# Substitutions in a nanobody directed at a thioredoxin-like protein

A loop tryptophan, just ahead of two closely spaced cysteines, is the most distinctive residue of the site considered here. The target is a thioredoxin-like protein, and the binder is a nanobody (VHH). All structures and binding effects described below are computed predictions, not measurements.

Target sequence: MKYKFLFALLLACTAFVANAQDMANFKLYSPTENAEEGLKKAIAQAKAEKKHVFVQIGGNWCVWCARFNDYATTDTQIDSLVKANYVVYHLNYSKENKNEKILAKYGYPQRFGFPVFLVLDAAGNRLHTQDSGLLEAGKGYDKNKVMTFFTNWAPQALDGEQYKKW

Starting nanobody: EVQLVESGGGLVQPGGSLRLSCAASGFFDDDDRLSWVRQAPGKGLEWVATIYQSEDFTDYVDSVKGRFTISRDNAKKSLYLQMNSLRAEDTAVYYCAKKLGGGYLSDSRGQGTLVTVSS

This is the structural model for those sequences.
């Protein structure tokens, strides 16, 4: 009883406290990485694991990118949903490297600001572009909207077998 | 919801300078970008400049590069546009904007401030 309650309180506290303001230690993106090669590896892994690719486009300068990453990796339900259904790729956009060619290939998602998300299938086709601003609540993110986003674009959601009776 | 108020426009001769200010009220956060857009008489909105969280991370439309400087002061909830070497084609109503989805040209902007560059 008390262990479950304490465990739940620790998870809630971690979710609130982990909204980071210190950008000095946020180094999730690599400006020097070849994004075509990195994305190809993520697509190959998604094919092997029967997952989609979740592309987080942003940079180490980006406060909202840090907030999203912390939120999505510390909330147990969101983290589990993502790991079960997606290979995550962090695609850099920075003054050192704006990745213009690959972003043009995927429909100029930078026009939505940052972070912006792509969902690719296991063949590398773009299924969706998500403006992350539509998932916000206050200085963070809305749990239901984020869960709905990941659920709606997971492989099961696009499996035609379930729609045969529609 | 954020409210934005632009100021600092006026009449100036070609080659002159102006500094525009944008004061934000309501919800203001360290968003990853803020922009200036302008509307010349009889024309649509044109993106001018964007600043991200860092003052070193800026973008400009080609026609203003080297002449305009965008800056921000998050403690004052303010955005600025320093305009030097002004030209007649810079004549427009200038708006500051916070992105509210759907690209650089968003619907969240103030009333604007008129800049007229004329002899």
């Amino acid at each position: 009883m008390k262990y479950k309650f304490l465990f739940a309180l620790l998870l809630a506290c971690t979710a609130f406290v982990a909204n980071a303001q210190d950008m000095a230690n946020f180094k999730l993106y690599s400006p020097t990485e070849n994004a075509e090669e990195g994305l190809k590896k993520a697509i190959a892994q998604a094919k092997a694991e029967k997952k989609h690719v979740f592309v987080q486009i942003g940079g180490n300068w980006c406060v909202w990118c840090a907030r999203f990453n912390d939120y999505a990796t510390t909330d147990t339900q969101i983290d589990s949903l993502v790991k079960a259904n997606y290979v995550v790729y962090h695609l850099n956009y920075s003054k050192e490297n704006k990745n213009e060619k690959i972003l043009a290939k995927y429909g100029y998602p930078q026009r939505f600001g940052f972070p912006v998300f792509l969902v690719l299938d296991a063949a590398g086709n773009r299924l969706h572009t998500q403006d992350s601003g539509l998932l916000e609540a206050g200085k963070g993110y809305d749990k239901n909207k984020v869960m709905t986003f990941f659920t709606n674009w997971a492989p099961q959601a696009l499996d035609g077998e379930q729609y045969k009776k529609w | 919801e954020v409210q934005l108020v632009e100021s600092g426009g006026g009449l100036v001769q070609p080659g002159g300078s102006l500094r525009l200010s944008c004061a934000a009220s309501g919800f203001f956060d360290d968003d990853d970008r803020l922009s200036w857009v302008r509307q010349a008489p009889g024309k649509g909105l044109e993106w001018v400049a964007t600043i991200y969280q860092s003052e070193d991370f800026t973008d400009y439309v080609d026609s203003v590069k080297g002449r305009f400087t965008i800056s921000r002061d998050n403690a004052k909830k303010s955005l600025y546009l320093q305009m030097n070497s002004l030209r007649a084609e810079d004549t427009a109503v200038y708006y500051c904007a916070k992105k509210l989805g759907g690209g650089y040209l968003s619907d969240s902007r103030g009333q604007g401030t008129l800049v007229t560059v004329s002899s």

Numbering runs sequentially along each chain, without an antibody scheme. In the starting model, the nanobody's second complementarity-determining region (CDR2) supplies most of the interface. Its Tyr52 rests against target Trp61 and Phe114, its Gln53 against target Val63, and its Phe57 against target Trp61, Tyr93, Ser94 and Lys95, while its Asp59 pairs with target Lys98. CDR1 reaches target Lys139, and CDR3 reaches target Asp131. Each trial alters the best nanobody so far, called the reference, and is compared with it.

## 1. Asp29Trp + Phe57Leu

Asp29Trp in CDR1 and Phe57Leu in CDR2 come out ahead in the prediction, and both enter the reference. Trp29 gives up the aspartate's contact with target Lys139, whereas Leu57 keeps all the phenylalanine's partners. Binder Tyr52, Ser54 and Asp56 gain contacts with target Tyr93, Trp61 and Lys95, respectively. The smaller leucine may let CDR2 settle closer, although neither substitution is tested alone.

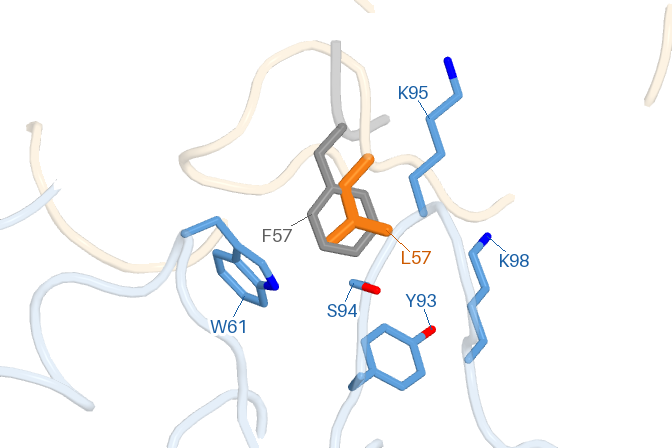
Phe57Leu beside target Trp61, Tyr93 and Lys95, with the old side chain gray, the new one orange and target residues blue. The close-ups each come from a single predicted structure, whose polar contacts are dashed; only those that persist from model to model count as bonds in the text.

## 2. Asp31Leu + Asp32Ile + Gly101Ile

With Asp31Leu + Asp32Ile in CDR1 and Gly101Ile in CDR3, predicted affinity falls sharply, and the reference stands. Binder Asp31 only grazes target Trp64, Asp32 has no stable partner, and Gly101 brushes target Arg111 and Phe112. The variant cannot be placed reliably. Such light contacts explain little, but bulky hydrophobic replacements may disturb the loops themselves.

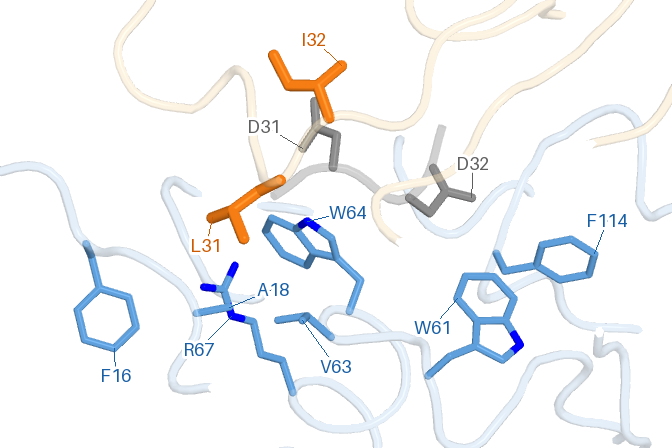
Asp31Leu + Asp32Ile, shown with target Trp61, Trp64 and Arg67.

## 3. Phe28Asp + Asp59Tyr

The combination of Phe28Asp in CDR1 and Asp59Tyr in CDR2 scores far below the reference and is discarded. In the reference, Phe28 lies against target Lys139, while Asp59 forms a hydrogen bond with target Tyr93 and a salt bridge with target Lys98. No dependable complex emerges for the variant. A neutral tyrosine cannot preserve the salt bridge, which is a plausible cause, though removing the ring at binder position 28 may contribute.

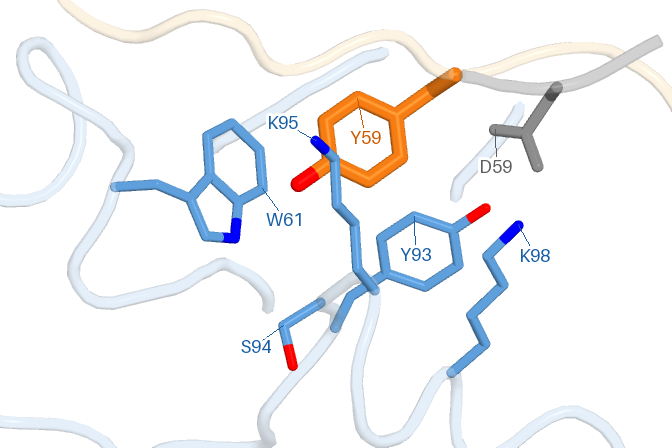
Asp59Tyr, shown with target Tyr93, Lys95 and Lys98.

## 4. Gly101Ser + Gly103Ser

The predicted effect of Gly101Ser + Gly103Ser, both in CDR3, is negative, so neither is kept. Ser101 trades a faint approach to target Arg111 and Phe112 for a hydrogen bond to target Asp131. Ser103 loses the glycine's slight touch on that same aspartate. Glycine permits backbone angles that other residues resist, and restricting them may cost more than the new bond returns.

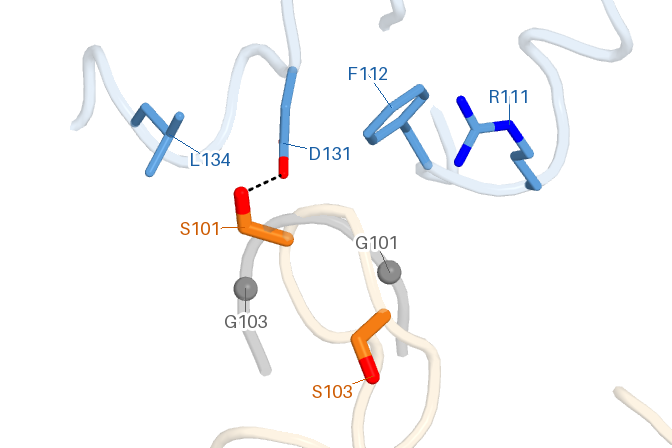
Gly101Ser + Gly103Ser, shown with target Arg111, Phe112 and Asp131.

## 5. Leu57Phe + Leu100Arg

Leu57Phe in CDR2, with Leu100Arg in CDR3, comes out behind in the prediction and is dropped. Arg100 forms a salt bridge with target Glu136, where leucine only skims target Arg111, and Phe57 extends to target Lys98. Binder Asp30 and Tyr52 also gain polar bonds, to target Lys139 and Tyr93. However, binder Ser54, Asp56 and Thr58 lose their contacts with target Trp61, Lys95 and Lys98. The fit of CDR2 may matter more than the added charge pairs.

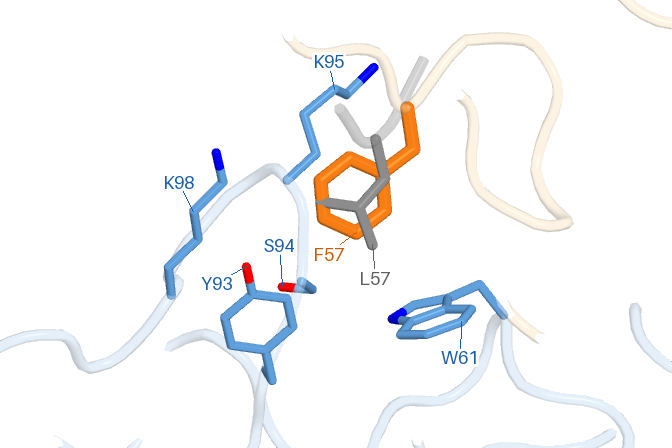
Leu57Phe, shown with target Trp61, Tyr93, Lys95 and Lys98.

## 6. Asp31Ser + Asp32Leu

Asp31Ser + Asp32Leu in CDR1 scores far below the reference, which is retained. The variant has no trustworthy placement, although the aspartates offer only Asp31's marginal contact with target Trp64. Together with trial 2, this suggests that one or both contribute through loop shape or charge.

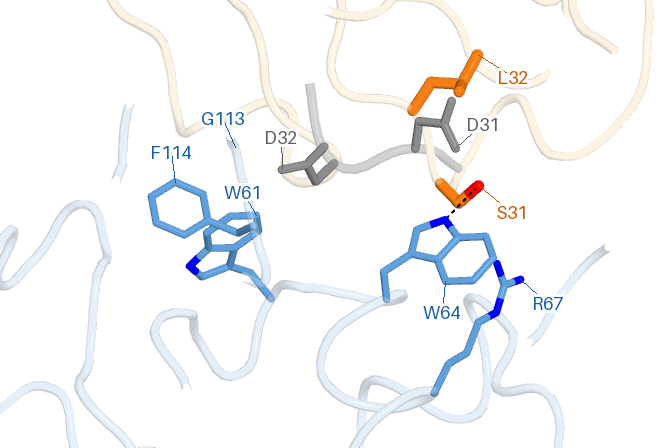
Asp31Ser + Asp32Leu, shown with target Trp64, Arg67 and Phe114.

## 7. Tyr52Phe + Gly103Glu

Predicted affinity falls steeply with Tyr52Phe in CDR2 and Gly103Glu in CDR3, and both are rejected. Binder Tyr52 sits among target Trp61, Tyr93 and Phe114, and binder Gly103 just reaches target Asp131. The variant's binding geometry is unresolved. Losing the tyrosine hydroxyl could matter, as could bringing a glutamate near a like-charged aspartate.

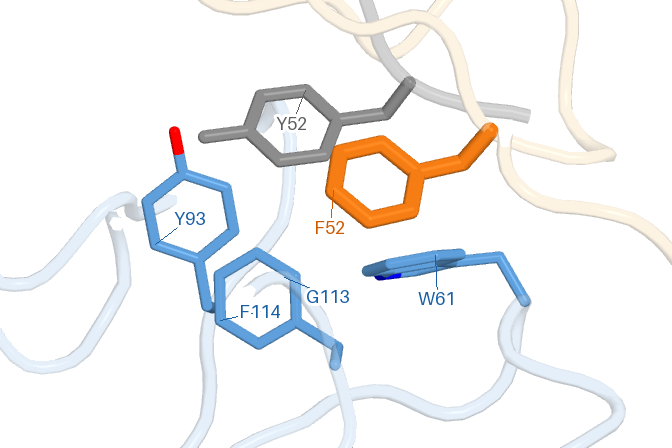
Tyr52Phe, shown with target Trp61, Tyr93 and Phe114.

## 8. Leu57Asp + Leu100Gly

Leu57Asp in CDR2 and Leu100Gly in CDR3 have a strongly negative predicted effect, leaving the reference unchanged. Leu57 covers target Trp61 and the Tyr93 to Lys95 loop, while Leu100 scarcely meets target Arg111. The variant yields no reliable pose. Burying a carboxylate against aromatic rings is probably costly, and the added glycine may also loosen CDR3.

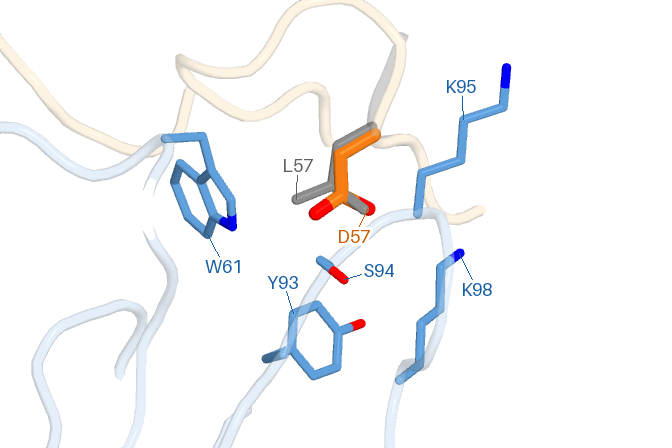
Leu57Asp, with the variant laid onto the earlier design's pose, beside target Trp61, Tyr93 and Lys95.

## 9. Asp30Glu + Leu57Phe

A variant carrying Asp30Glu in CDR1 and Leu57Phe in CDR2 scores below the reference and is set aside. The longer Glu30 just reaches target Lys139, and Phe57 again adds target Lys98. Binder Tyr52 gains a hydrogen bond to target Tyr93, but binder Arg33 loses one to the backbone of target Arg111. As in trial 5, the contacts of binder Ser54 and Asp56 disappear, which supports the inference that phenylalanine holds its neighbors away from the surface.

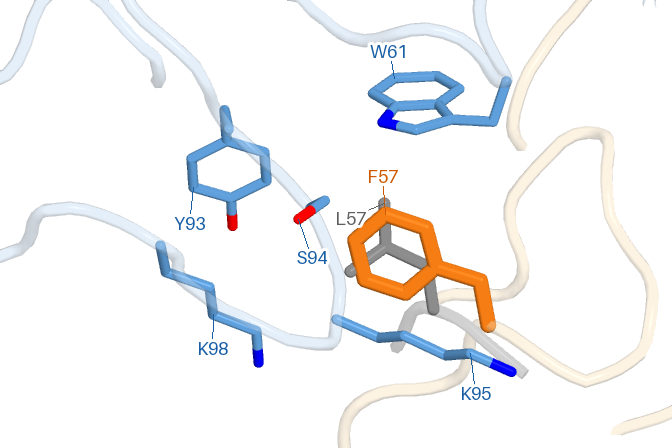
Leu57Phe, shown with target Trp61, Tyr93, Ser94, Lys95 and Lys98.

## 10. Asp30Tyr + Gln53Leu

Asp30Tyr in CDR1 and Gln53Leu in CDR2 come out far behind in the prediction and are not retained. Asp30 has no lasting contact, but Gln53 leans on target Trp61 and Val63 and hydrogen-bonds to the latter's backbone. Leucine's side chain cannot make that bond. This may explain the result, though the variant gives no credible pose in which to check it.

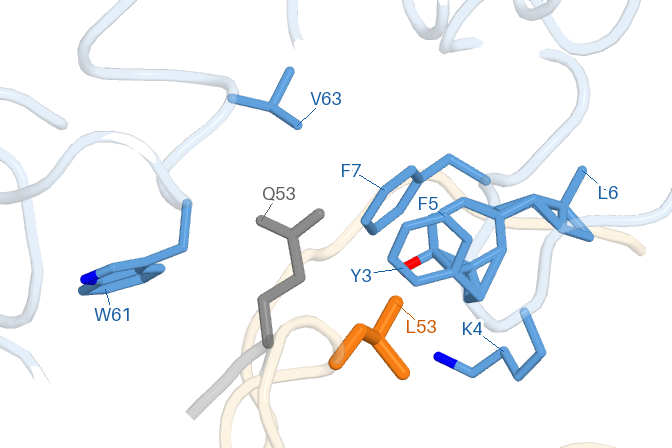
Gln53Leu, shown with target Trp61, Val63 and the Tyr3 to Phe7 segment.

## 11. Gln53Glu + Tyr104His

With Gln53Glu in CDR2 and Tyr104His in CDR3, predicted affinity rises, and the variant becomes the reference. Glutamate, similar in shape to glutamine, preserves both the packing and the hydrogen bond to the backbone of target Val63. Neither residue at binder position 104 has a stable partner here. Binder Asp31 gains contact with target Arg67, while binder Arg33 and Tyr52 lose target Arg111 and Tyr93, respectively. These mixed changes do not reveal which substitution helps.

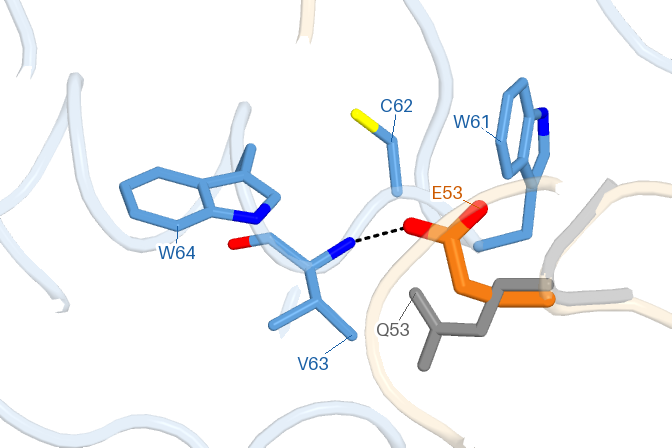
Gln53Glu, shown with target Trp61, Cys62, Val63 and Trp64.

## 12. Phe28Thr + Ser106Ile

The predicted effect of Phe28Thr in CDR1 and Ser106Ile in CDR3 is positive, and both are carried forward. Neither position holds the target steadily, before or after. Elsewhere, binder Arg33 now lies against target Phe114, and both it and binder Gly102 hydrogen-bond to that residue's backbone, while binder Asp31 leaves target Arg67. The benefit appears indirect, perhaps arising from repositioned loops.

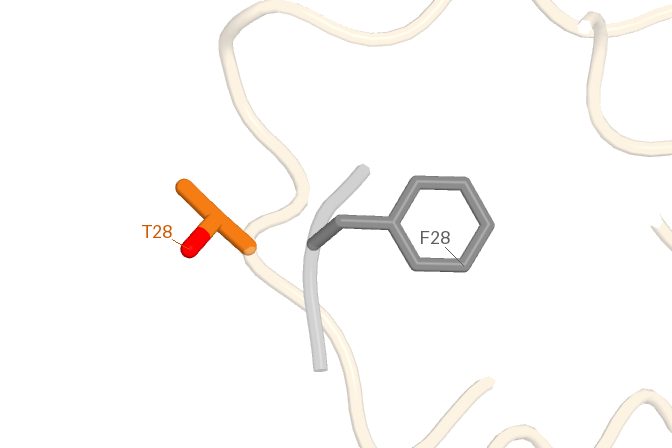
Phe28Thr, with no target residue near enough to be drawn.

## 13. Ser54Leu + His104Glu

Ser54Leu in CDR2, together with His104Glu in CDR3, scores far below the reference and is discarded. In the current reference, His104 engages target Phe112 through packing and a backbone hydrogen bond, and also bonds to target Asp131. Glu104 keeps none of this, possibly because the aspartate repels it. Leu54 still touches target Trp61, but the pose shifts: binder Arg33 loses its packing against target Phe114, and binder Gly102 its bonds to target Phe114 and Glu136. The leucine's bulk may share responsibility.

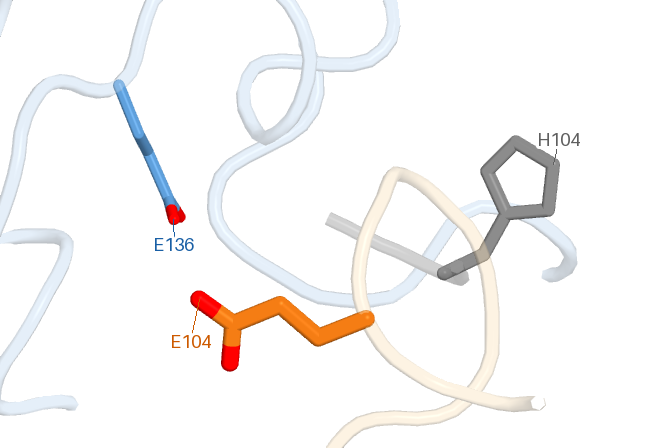
His104Glu, with the old binder laid onto the new pose, beside target Glu136.

## 14. Trp29Phe + Leu34Phe + Leu100Arg

Trp29Phe + Leu34Phe in CDR1, with Leu100Arg in CDR3, scores above the reference and replaces it. Neither CDR1 position contacts the target consistently, and Arg100, like the leucine before it, only skirts target Glu136. The contacts do not explain the gain. Internal packing or longer-range attraction might, although the same arginine accompanies a loss in trial 5.

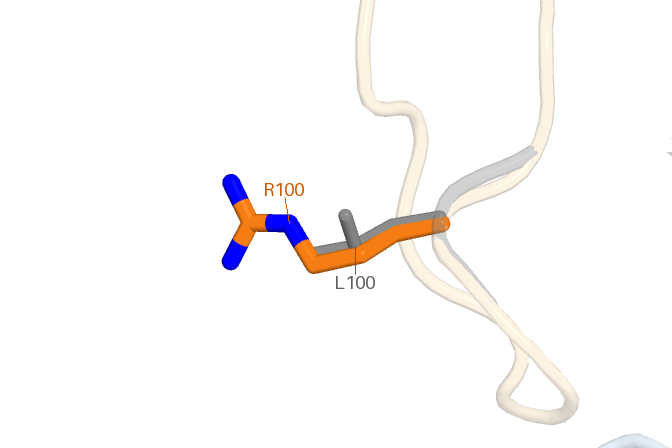
Leu100Arg, with no target residue within drawing distance.

## 15. Arg33Asp + Leu57Tyr + Asp59Lys

Predicted affinity falls greatly with Arg33Asp in CDR1 and Leu57Tyr + Asp59Lys in CDR2, so the reference holds. The variant cannot be docked with confidence. Asp33 lacks the long side chain that lies against target Trp61 and Phe114, Tyr57 returns a ring to the leucine's niche, and Lys59 replaces the partner of target Lys98 with a like charge. Any of these could be damaging.

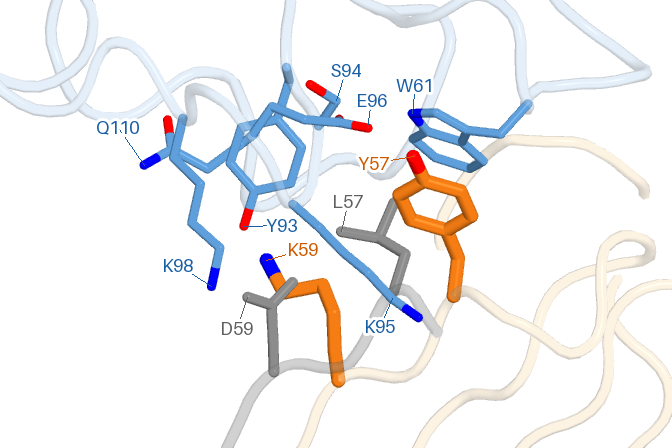
Leu57Tyr + Asp59Lys, shown with target Trp61, Tyr93 and Lys98.

## 16. Gly101Pro + Gly103Asp

Gly101Pro + Gly103Asp in CDR3 comes out far behind in the prediction and is rejected. Pro101 firms up a weak contact with target Trp64, but Asp103 retains only target Phe112 among the glycine's light contacts. The backbone bond of binder Gly102 moves from target Phe114 to Phe112, and binder Arg33 no longer rests on target Trp61 or Phe114. A stiffer loop appears to meet the target out of register.

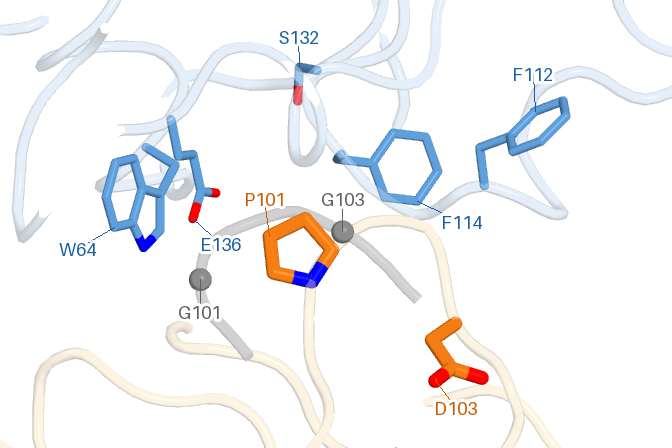
Gly101Pro + Gly103Asp, with the old binder laid onto the new pose, beside target Trp64, Phe112 and Phe114.

## The resulting design and its interface

The best design is that of trial 14, which scores far above the starting nanobody. Its net changes are Phe28Thr + Asp29Phe + Leu34Phe + Gln53Glu + Phe57Leu + Leu100Arg + Tyr104His + Ser106Ile.

Final nanobody: EVQLVESGGGLVQPGGSLRLSCAASGFTFDDDRFSWVRQAPGKGLEWVATIYESEDLTDYVDSVKGRFTISRDNAKKSLYLQMNSLRAEDTAVYYCAKKRGGGHLIDSRGQGTLVTVSS

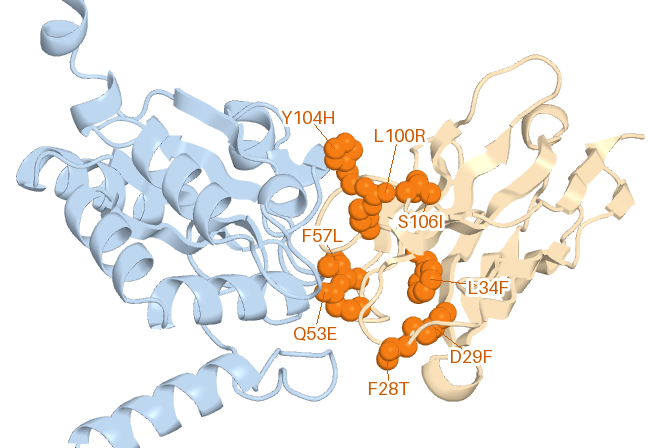
The whole final complex, with the target pale blue, the binder pale orange and side chains that differ from the start as orange spheres.

The predictions favor a binder that surrounds target Trp61 with Arg33, Tyr52, Glu53, Ser54 and Leu57. Because substitutions always come in groups, individual preferences remain inferences. Binder position 57 appears to suit a medium aliphatic side chain, position 53 a hydrogen-bond acceptor for the backbone of target Val63, and position 59 an acid facing target Tyr93 and Lys98. In CDR1, the favored designs keep Asp31 and Asp32, the former pairing with target Arg67 in the final model.

In CDR3, the predictions favor glycines at 101 to 103, with Gly102 bonding to target Phe114 and Glu136, followed by a histidine that meets target Phe112 and Asp131. They disfavor designs with acids at binder positions 103 or 104, rings or a carboxylate at 57, hydrophobic replacements at 31, 32, 53 or 54, or reversed charges at 33 and 59.